The target is the putative mRNA interferase YoeB, a bacterial protein. The site spans its N-terminal strand and the neighboring helices, and combines hydrophobic and charged side chains.

Target sequence: MMYSLEFTSSAIEDLKWLKKTDQNAYKKVQKLLLELIEHPTTGTGKPELKKYNLSGLYSRRITQKHRLVYQINGETVNVLVLSAAGHYDDK

The binder is a 124-residue nanobody (VHH) with this starting sequence: QVQLVESGGGMVQPGGSLRLSCAASGFTFSDYFMAWVRRAPGKGPEWVSTIFDVIDMTYYADSVKGRFTISRDNAKNTLYLQMNSLKPEDTALYYCARARGIFRPNAISGLDYWGQGTQVTVSS

A model of the two together, with the target as the first chain:
């Protein structure tokens, strides 16, 4: 089953920033996003279901510095990407 | 004032090729997903392909995979569709469409502006 991807404005800015400044992170995030379309809960980057203030969100490692944070809606078959740079849960 | 203007349609024999263009204006072209959608005679809209430059992603409907190539030139605000190995089933009015930062590879519900369309007719 293939998922649709949606991006917040913040996530779009993160991706533009990675493309410009961190090519290794950018290549990794491209791979992760393709995985989200096909299998959003499994794959590389150690997908984790977050708890506490981030309950219901998933995280994947892009690099040591950056995480991909996203929300899965199985009813609408949709993934909302919230963040693609830095550590979202450090807030 | 968002404008999307398609061109490059025409009549072609089966197995032939066409290249569609879509000139975009009135928005920051590089910030948006762009898509091609087609409407065959007597049918509703069918998604063909989507491109999002920010992450260099392209997606295609199964019916066109390996035959069609979507691309864009952000410096010229232009979207393209290279159509090869055309079949009579590809006969349709082809629309250029914009999405508001939403990637939906199998649906048209996220497309907020559409062009007028350019006709592609594949017949012997």
């Amino acid at each position: 089953m293939m998922y649709s991807l949606e991006f917040t404005s913040s996530a779009i800015e993160d991706l533009k920033w990675l493309k410009k400044t961190d090519q290794n992170a950018y290549k990794k995030v491209q791979k992760l996003l393709l995985e989200l379309i096909e299998h959003p809960t499994t794959g590389t980057g150690k997908p984790e279901l977050k708890k506490y203030n981030l309950s219901g969100l998933y995280s994947r490692r892009i690099t040591q510095k950056h995480r991909l944070v996203y929300q899965i809606n199985g009813e609408t078959v949709n993934v909302l990407v919230l963040s693609a740079a830095g550590h979202y849960d450090d807030k | 004032q968002v404008q999307l203007v398609e061109s490059g349609g025409g009549m072609v024999q089966p197995g032939g090729s066409l290249r569609l263009s879509c000139a975009a204006s009135g928005f920051t072209f590089s910030d948006y997903f762009m898509a091609w959608v087609r409407r065959a005679p007597g049918k509703g809209p069918e998604w063909v392909s989507t491109i999002f430059d920010v992450i260099d992603m392209t997606y295609y409907a199964d019916s066109v995979k390996g035959r069609f190539t979507i691309s864009r030139d952000n410096a010229k605000n232009t979207l393209y569709l290279q159509m090869n190995s055309l079949k009579p089933e590809d006969t349709a009015l082809y629309y250029c469409a914009r999405a508001r930062g939403i990637f939906r590879p199998n649906a048209i519900s996220g497309l907020d502006y559409w062009g007028q369309g350019t006709q592609v007719t594949v017949s012997s």

All structures and binding outcomes described here are computed, and none comes from an assay. Numbering is sequential along each chain and follows no antibody scheme.

Initially, binder Phe33 (CDR1) and Phe52 (CDR2) rest against target Phe7, other CDR2 residues cover the helices, and CDR3 lies along the strand. Each step makes substitutions in the incumbent, the best binder so far, and is judged against it.

The F103Y variant shows improved predicted binding and becomes the incumbent. In CDR3, Phe103 pairs with the backbone of target Leu5 and contacts target Ile37, whereas the tyrosine only grazes target Ser4. Binder Pro105 gains contact with target Met2, but these changes do not clearly explain the improvement.

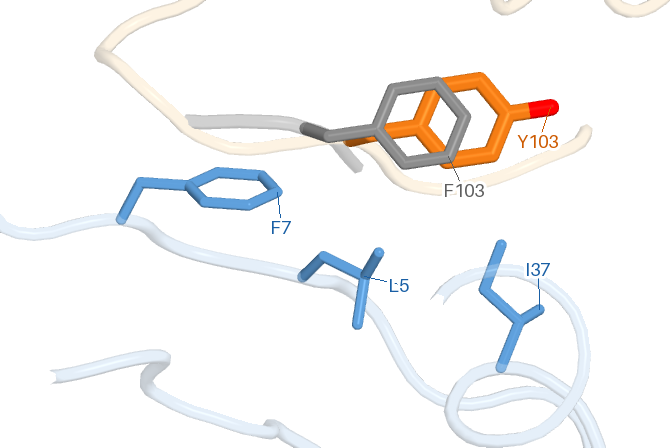
F103Y is shown with target Leu5, Phe7 and Ile37, with the old side chain gray, the new one orange and target residues blue. Dashes in these pictures mark polar contacts in a single prediction; a bond that most other predictions lack is treated as absent in the text.

Applied together, G101L and P105A in CDR3 are predicted to disfavor binding and are discarded. Binder Gly101 skims target Leu5, Glu6 and Phe7, and binder Pro105 meets target Met2. The variant cannot be placed reliably on the target. Leucine may crowd the strand, although losing the rigid proline could also matter.

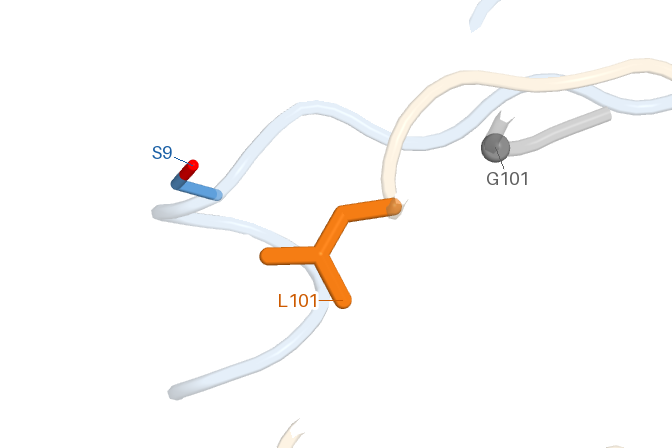
G101L is shown with target Ser9.

For this binder, A107P greatly helps predicted binding and is carried forward. Neither residue at this CDR3 position keeps a steady contact with the target. However, binder Arg100 gains a backbone hydrogen bond with target Phe7 and binder Arg104 reaches target Tyr3, while binder Pro105 leaves target Met2. Proline restricts backbone rotation and plausibly shapes the loop for pairing with the strand.

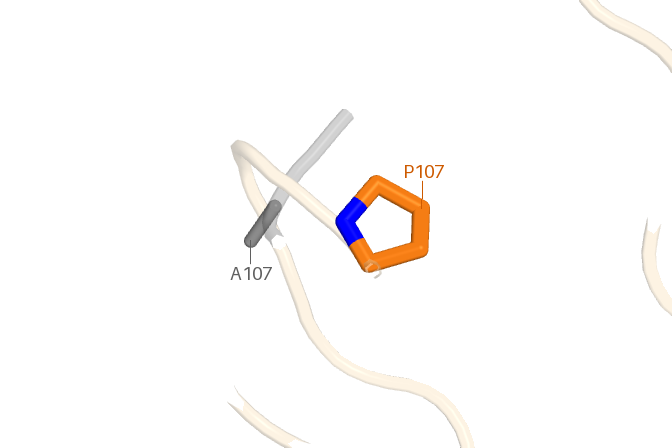
A107P is shown, with no target residue near enough to draw.

The computed result for R100V in CDR3 is a large loss, so arginine stays. Valine only brushes target Glu6 and Phe7, the backbone bond to the latter disappears, and binder Arg104 loses target Tyr3. The short, branched side chain may shift the loop, which would explain how a side-chain change breaks a main-chain bond.

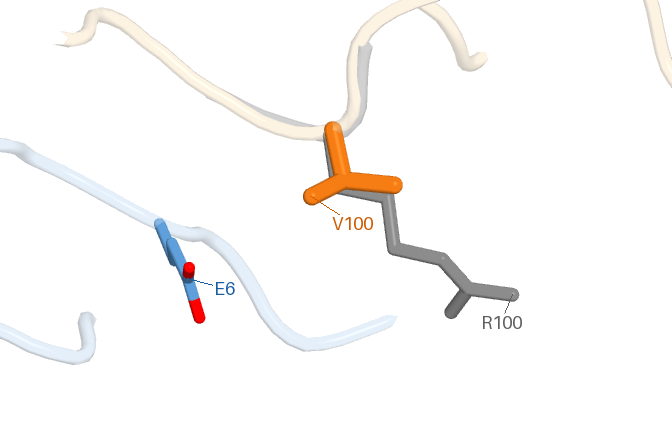
R100V is shown with target Glu6.

The Y103D variant shows sharply reduced predicted binding and is rejected. In the current incumbent, Tyr103 lies against target Glu6 and hydrogen-bonds to it. Aspartate contacts target Ser4 instead, and the backbone bond from binder Arg100 to target Phe7 is lost. Replacing a hydrogen-bond donor with a negative charge near the glutamate probably displaces the loop.

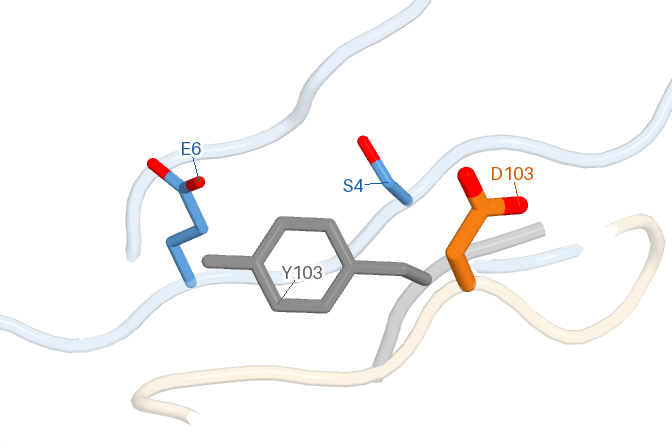
Y103D is shown with target Ser4 and Glu6.

Applied to the incumbent, R104N in CDR3 is binding-neutral in the model and is not adopted. Asparagine keeps the contact with target Met2 and the backbone-mediated bond to target Ser4, and trades packing against target Tyr3 for a hydrogen bond to its backbone. The positive charge appears dispensable here.

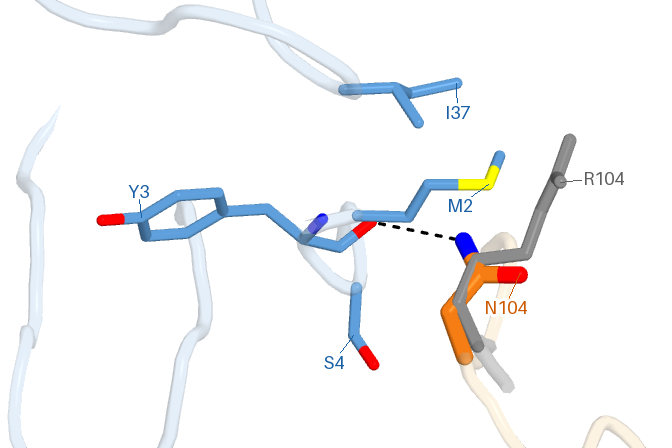
R104N is shown with target Met2, Tyr3, Ser4 and Ile37.

In CDR1, S30E with D31R hinders predicted binding, and the incumbent stands. Binder Ser30 hydrogen-bonds to target Lys16, with which binder Asp31 forms a salt bridge. In the variant, binder Glu30 takes over that bridge, while binder Arg31 pairs with target Glu13 and still touches target Ile12. The charges look complementary, so the contacts leave the loss unexplained.

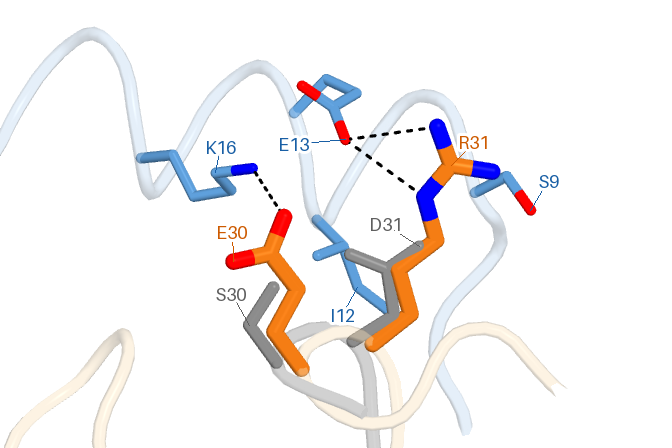
D31R and S30E are shown with target Ser9, Ile12, Glu13 and Lys16.

The prediction for I55K in CDR2 with I102M in CDR3 is a large loss, and neither is kept. Binder Ile55 sits against target Leu15 and Leu33 and bonds through its backbone to target Gln30, whereas lysine finds no lasting partner. Binder Met102 preserves the pairing with target Leu5 and adds contact with target Ile37. A charge facing the hydrophobic patch is a plausible cause, but this step does not separate the substitutions.

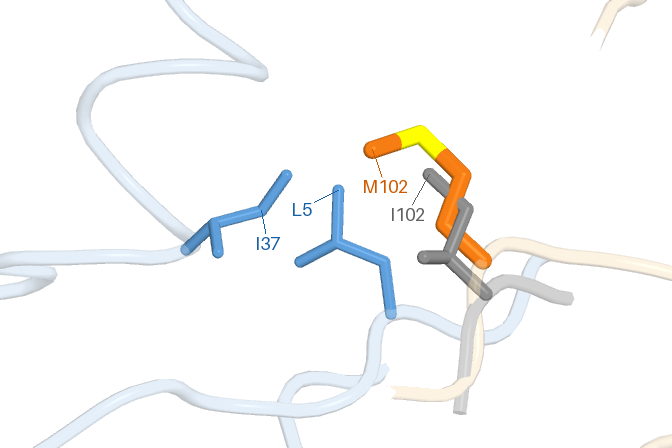
I102M is shown with target Leu5 and Ile37.

The variant carrying D31I and Y103R shows greatly reduced predicted binding and is dropped. It removes both the salt bridge from binder Asp31 to target Lys16 and the tyrosine that bonds to target Glu6. No dependable binding geometry emerges, so the new contacts and each substitution's share are unknown.

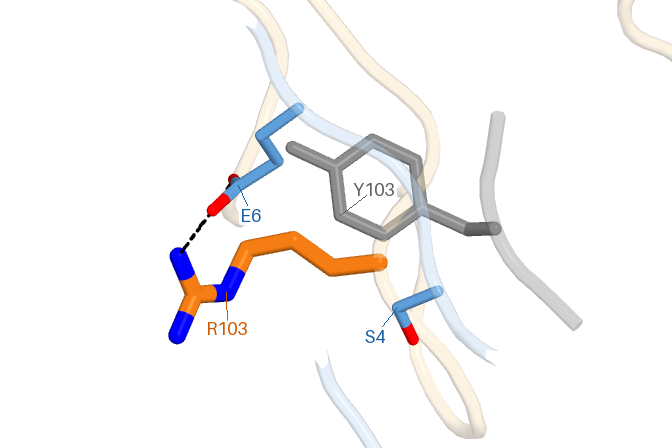
Y103R is shown with target Ser4 and Glu6.

Introduced into CDR2, F52L disfavors modelled binding, so phenylalanine remains. Its ring now rests on target Ile12, while leucine makes no persistent contact. Binder Phe33 picks up that target residue as binder Asp31 loses it. The smaller side chain seems to fill this space less well, despite the rearrangement around it.

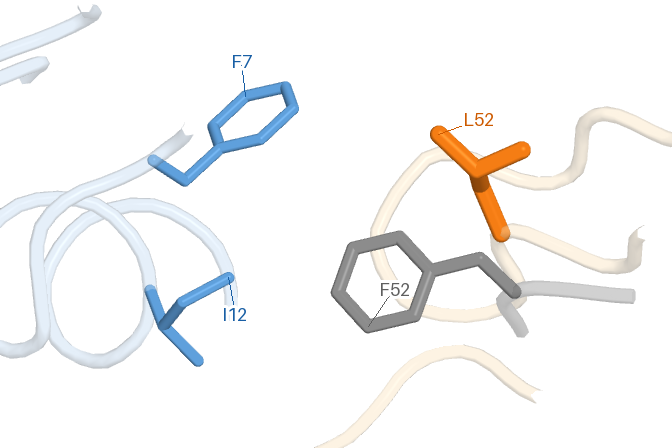
F52L is shown with target Phe7 and Ile12.

For this binder, D53S in CDR2 with R104G in CDR3 strongly hinders predicted binding and is set aside. Binder Ser53 lacks the aspartate's backbone bond to target Lys19, and binder Gly104 scarcely reaches target Met2, Tyr3 and Ser4. Binder Arg100 also loses its pairing with target Phe7. Glycine may loosen the loop, though either substitution could contribute.

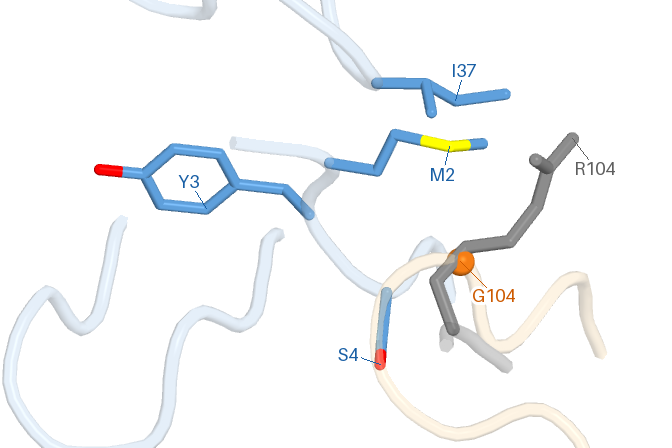
R104G is shown with target Met2, Tyr3, Ser4 and Ile37.

The computed outcome for S30R with F33L in CDR1 is a large loss, leaving the incumbent in place. Binder Arg30 puts a positive charge beside target Lys16, where serine offers a hydrogen bond. Binder Leu33 gives up the aromatic contact with target Phe7, which binder Phe52 now touches. Repulsion and poorer packing may both be involved.

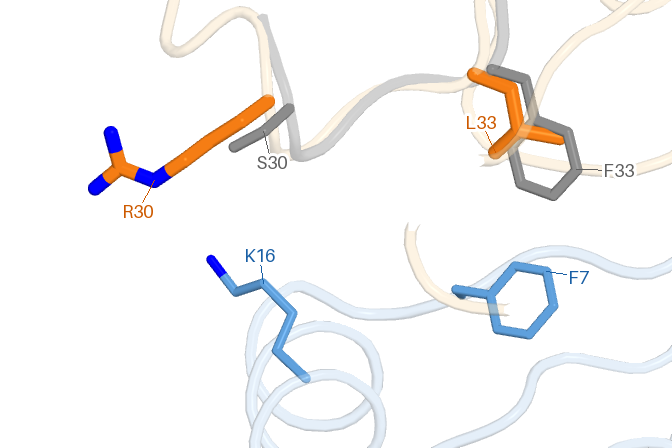
S30R and F33L are shown with target Phe7 and Lys16.

The variant with V54Y and R104V shows improved predicted binding and becomes the incumbent. In CDR2, Tyr54 keeps the contacts with target Leu15 and Lys16, adds target Lys19, and moves its backbone bond from target Tyr26 to Gln30. Binder Ile55 gains target Phe7, and binder Asp56 exchanges its salt bridge to target Lys19 for contacts with target Tyr26 and Gln30. In CDR3, Val104 preserves the arginine's contacts. This step alone cannot assign the credit.

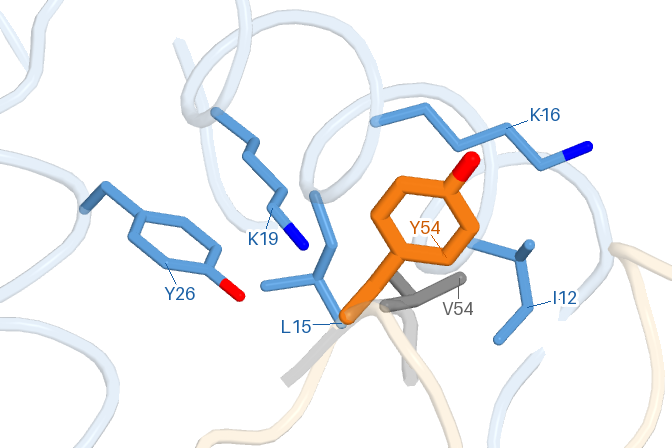
V54Y is shown with target Ile12, Leu15, Lys16, Lys19 and Tyr26.

Applied to this incumbent, D53E and G101K strongly disfavor predicted binding and are discarded. Binder Glu53 forms a salt bridge with target Lys19 in place of backbone bonds to target Lys19 and Tyr26. Binder Lys101 reaches target Glu6 and Asn78, where glycine only skirts the strand. Meanwhile, binder Asp56 loses its bonds to target Tyr26 and Gln30, suggesting that the longer side chains disturb the surrounding fit.

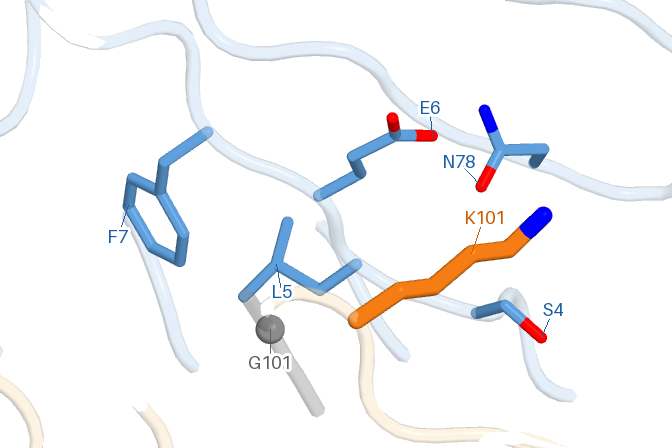
G101K is shown with target Ser4, Leu5, Glu6, Phe7 and Asn78.

For this binder, the reversion Y54V is predicted to be binding-neutral, and Tyr54 is retained. Valine still contacts target Leu15 and Lys16 but not Lys19, which regains its salt bridge with binder Asp56. Because this variant keeps R104V without the tyrosine, the earlier gain probably comes mainly from binder Val104.

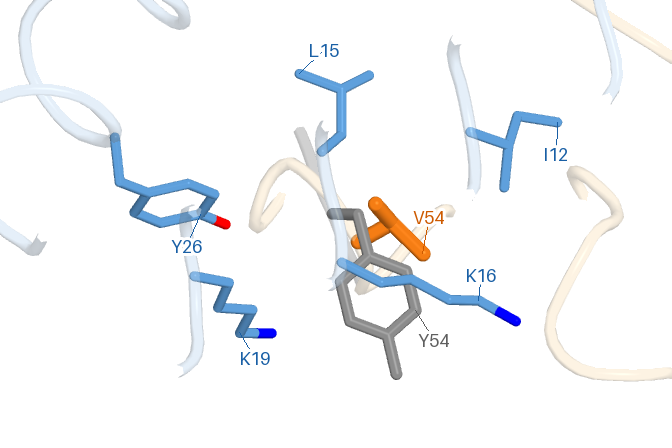
Y54V is shown with target Ile12, Leu15, Lys16, Lys19 and Tyr26.

The prediction for V104H is a loss, so valine stays. Histidine makes the same contacts with target Met2, Tyr3 and Ser4. Elsewhere, binder Arg100 loses a side-chain bond to the backbone of target Phe7, binder Ile102 leaves target Ile37, and binder Asp56 stops packing against target Gln30. Branched valine may better support an extended CDR3 backbone.

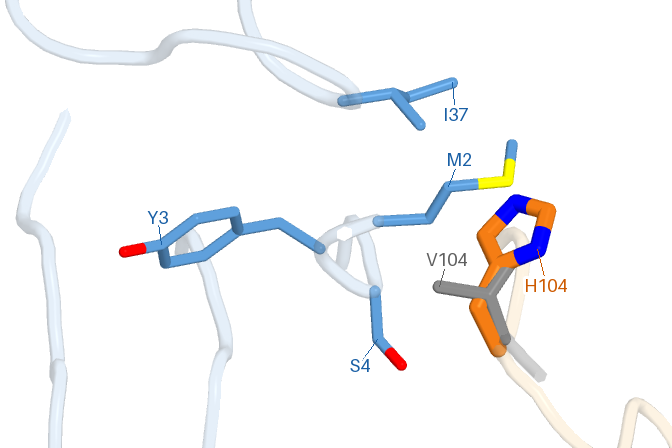
V104H is shown with target Met2, Tyr3, Ser4 and Ile37.

The variant combining F52S and G101I shows much weaker predicted binding and is rejected. Binder Ser52 loses the ring's contact with target Ile12, while binder Ile101 presses on target Glu6, and binder Tyr54 shifts off target Lys16 and Lys19. Lost hydrophobic packing and added bulk beside the strand are both possible causes.

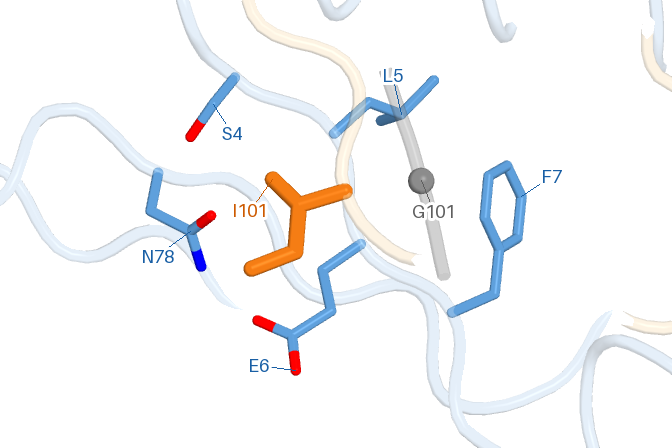
G101I is shown with target Ser4, Leu5, Glu6, Phe7 and Asn78.

Made together in CDR1, D31I and F33I strongly disfavor modelled binding and are not kept. In the incumbent, Asp31 contacts target Ile12 and bridges to target Lys16, and binder Phe33 meets target Phe7. The variant has no trustworthy placement on the target. Isoleucine supplies neither a charge nor an aromatic face, and either absence might matter.

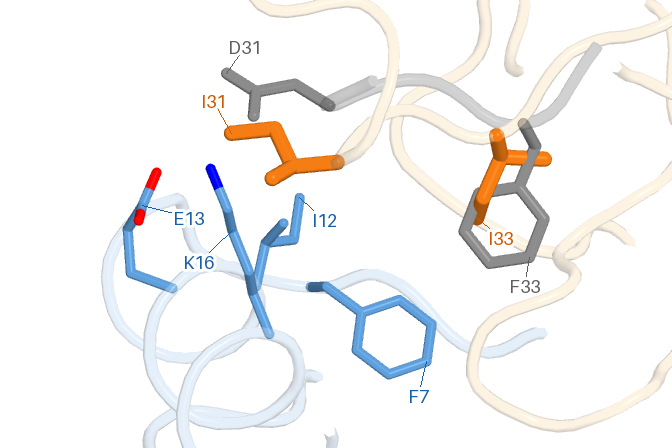
D31I and F33I are shown with target Phe7, Ile12, Glu13 and Lys16.

For this binder, F52W with R100K greatly hinders predicted binding, and the incumbent is unchanged. Binder Trp52 contacts target Phe7 instead of Ile12. Binder Lys100 makes only glancing contact, losing the arginine's hydrogen bonds to target Ser9 and the backbone of target Phe7. Both substitutions conserve chemical class, so exact shape or bonding geometry seems important at one or both positions.

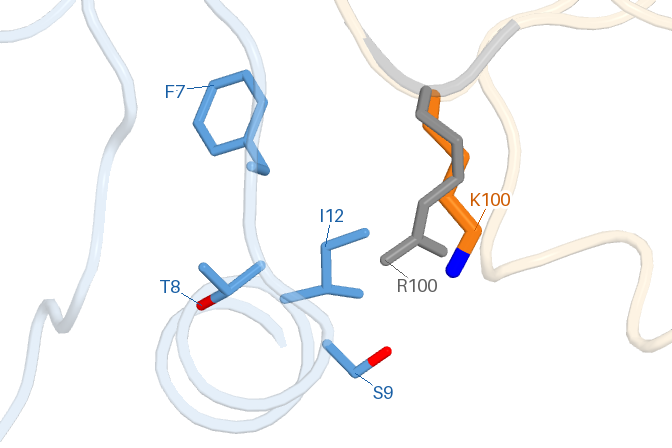
R100K is shown with target Phe7, Thr8, Ser9 and Ile12.

The best design overall carries V54Y, F103Y, R104V and A107P. Its predicted binding is far better than that of the starting nanobody, and its interface is modelled with moderate confidence.

Final sequence: QVQLVESGGGMVQPGGSLRLSCAASGFTFSDYFMAWVRRAPGKGPEWVSTIFDYIDMTYYADSVKGRFTISRDNAKNTLYLQMNSLKPEDTALYYCARARGIYVPNPISGLDYWGQGTQVTVSS

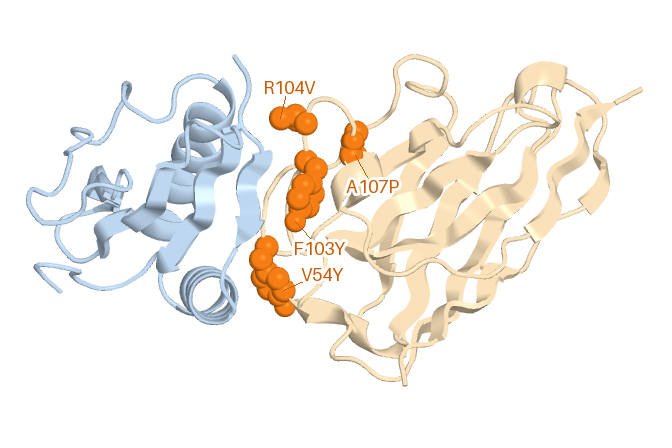
The whole final complex is shown with the target pale blue, the binder pale orange and side chains that differ from the start as orange spheres.

The predictions favor a CDR3 that runs along the target's N-terminal strand, with the backbones of binder Arg100, Ile102 and Val104 bonding to target Phe7, Leu5 and Ser4, respectively. The preferred binder residues are arginine at 100, tyrosine at 103 facing target Glu6, compact valine at 104, and proline at 107, which appears to act through loop shape. Glycine is the safest choice at binder position 101, although larger residues appear only in paired substitutions.

Across target Phe7 and the helices, the predictions favor hydrophobic packing from binder Phe33, Phe52, Ile55 and Met57, with either valine or tyrosine at 54. Around this core, binder Ser30 and Asp31 supply polar partners for target Lys16, and binder Asp53 and Asp56 engage target Lys19, Tyr26 and Gln30. Of these binder positions, only 52 and 54 are tested singly, and 56 and 57 are never varied.

The predictions argue against valine at binder position 100, aspartate at 103, histidine at 104 and a smaller side chain at 52. Less directly, they also disfavor a charge at 55, a positive residue beside target Lys16, and removal of binder Asp31 or Phe33. A new salt bridge does not by itself improve predicted binding at this site.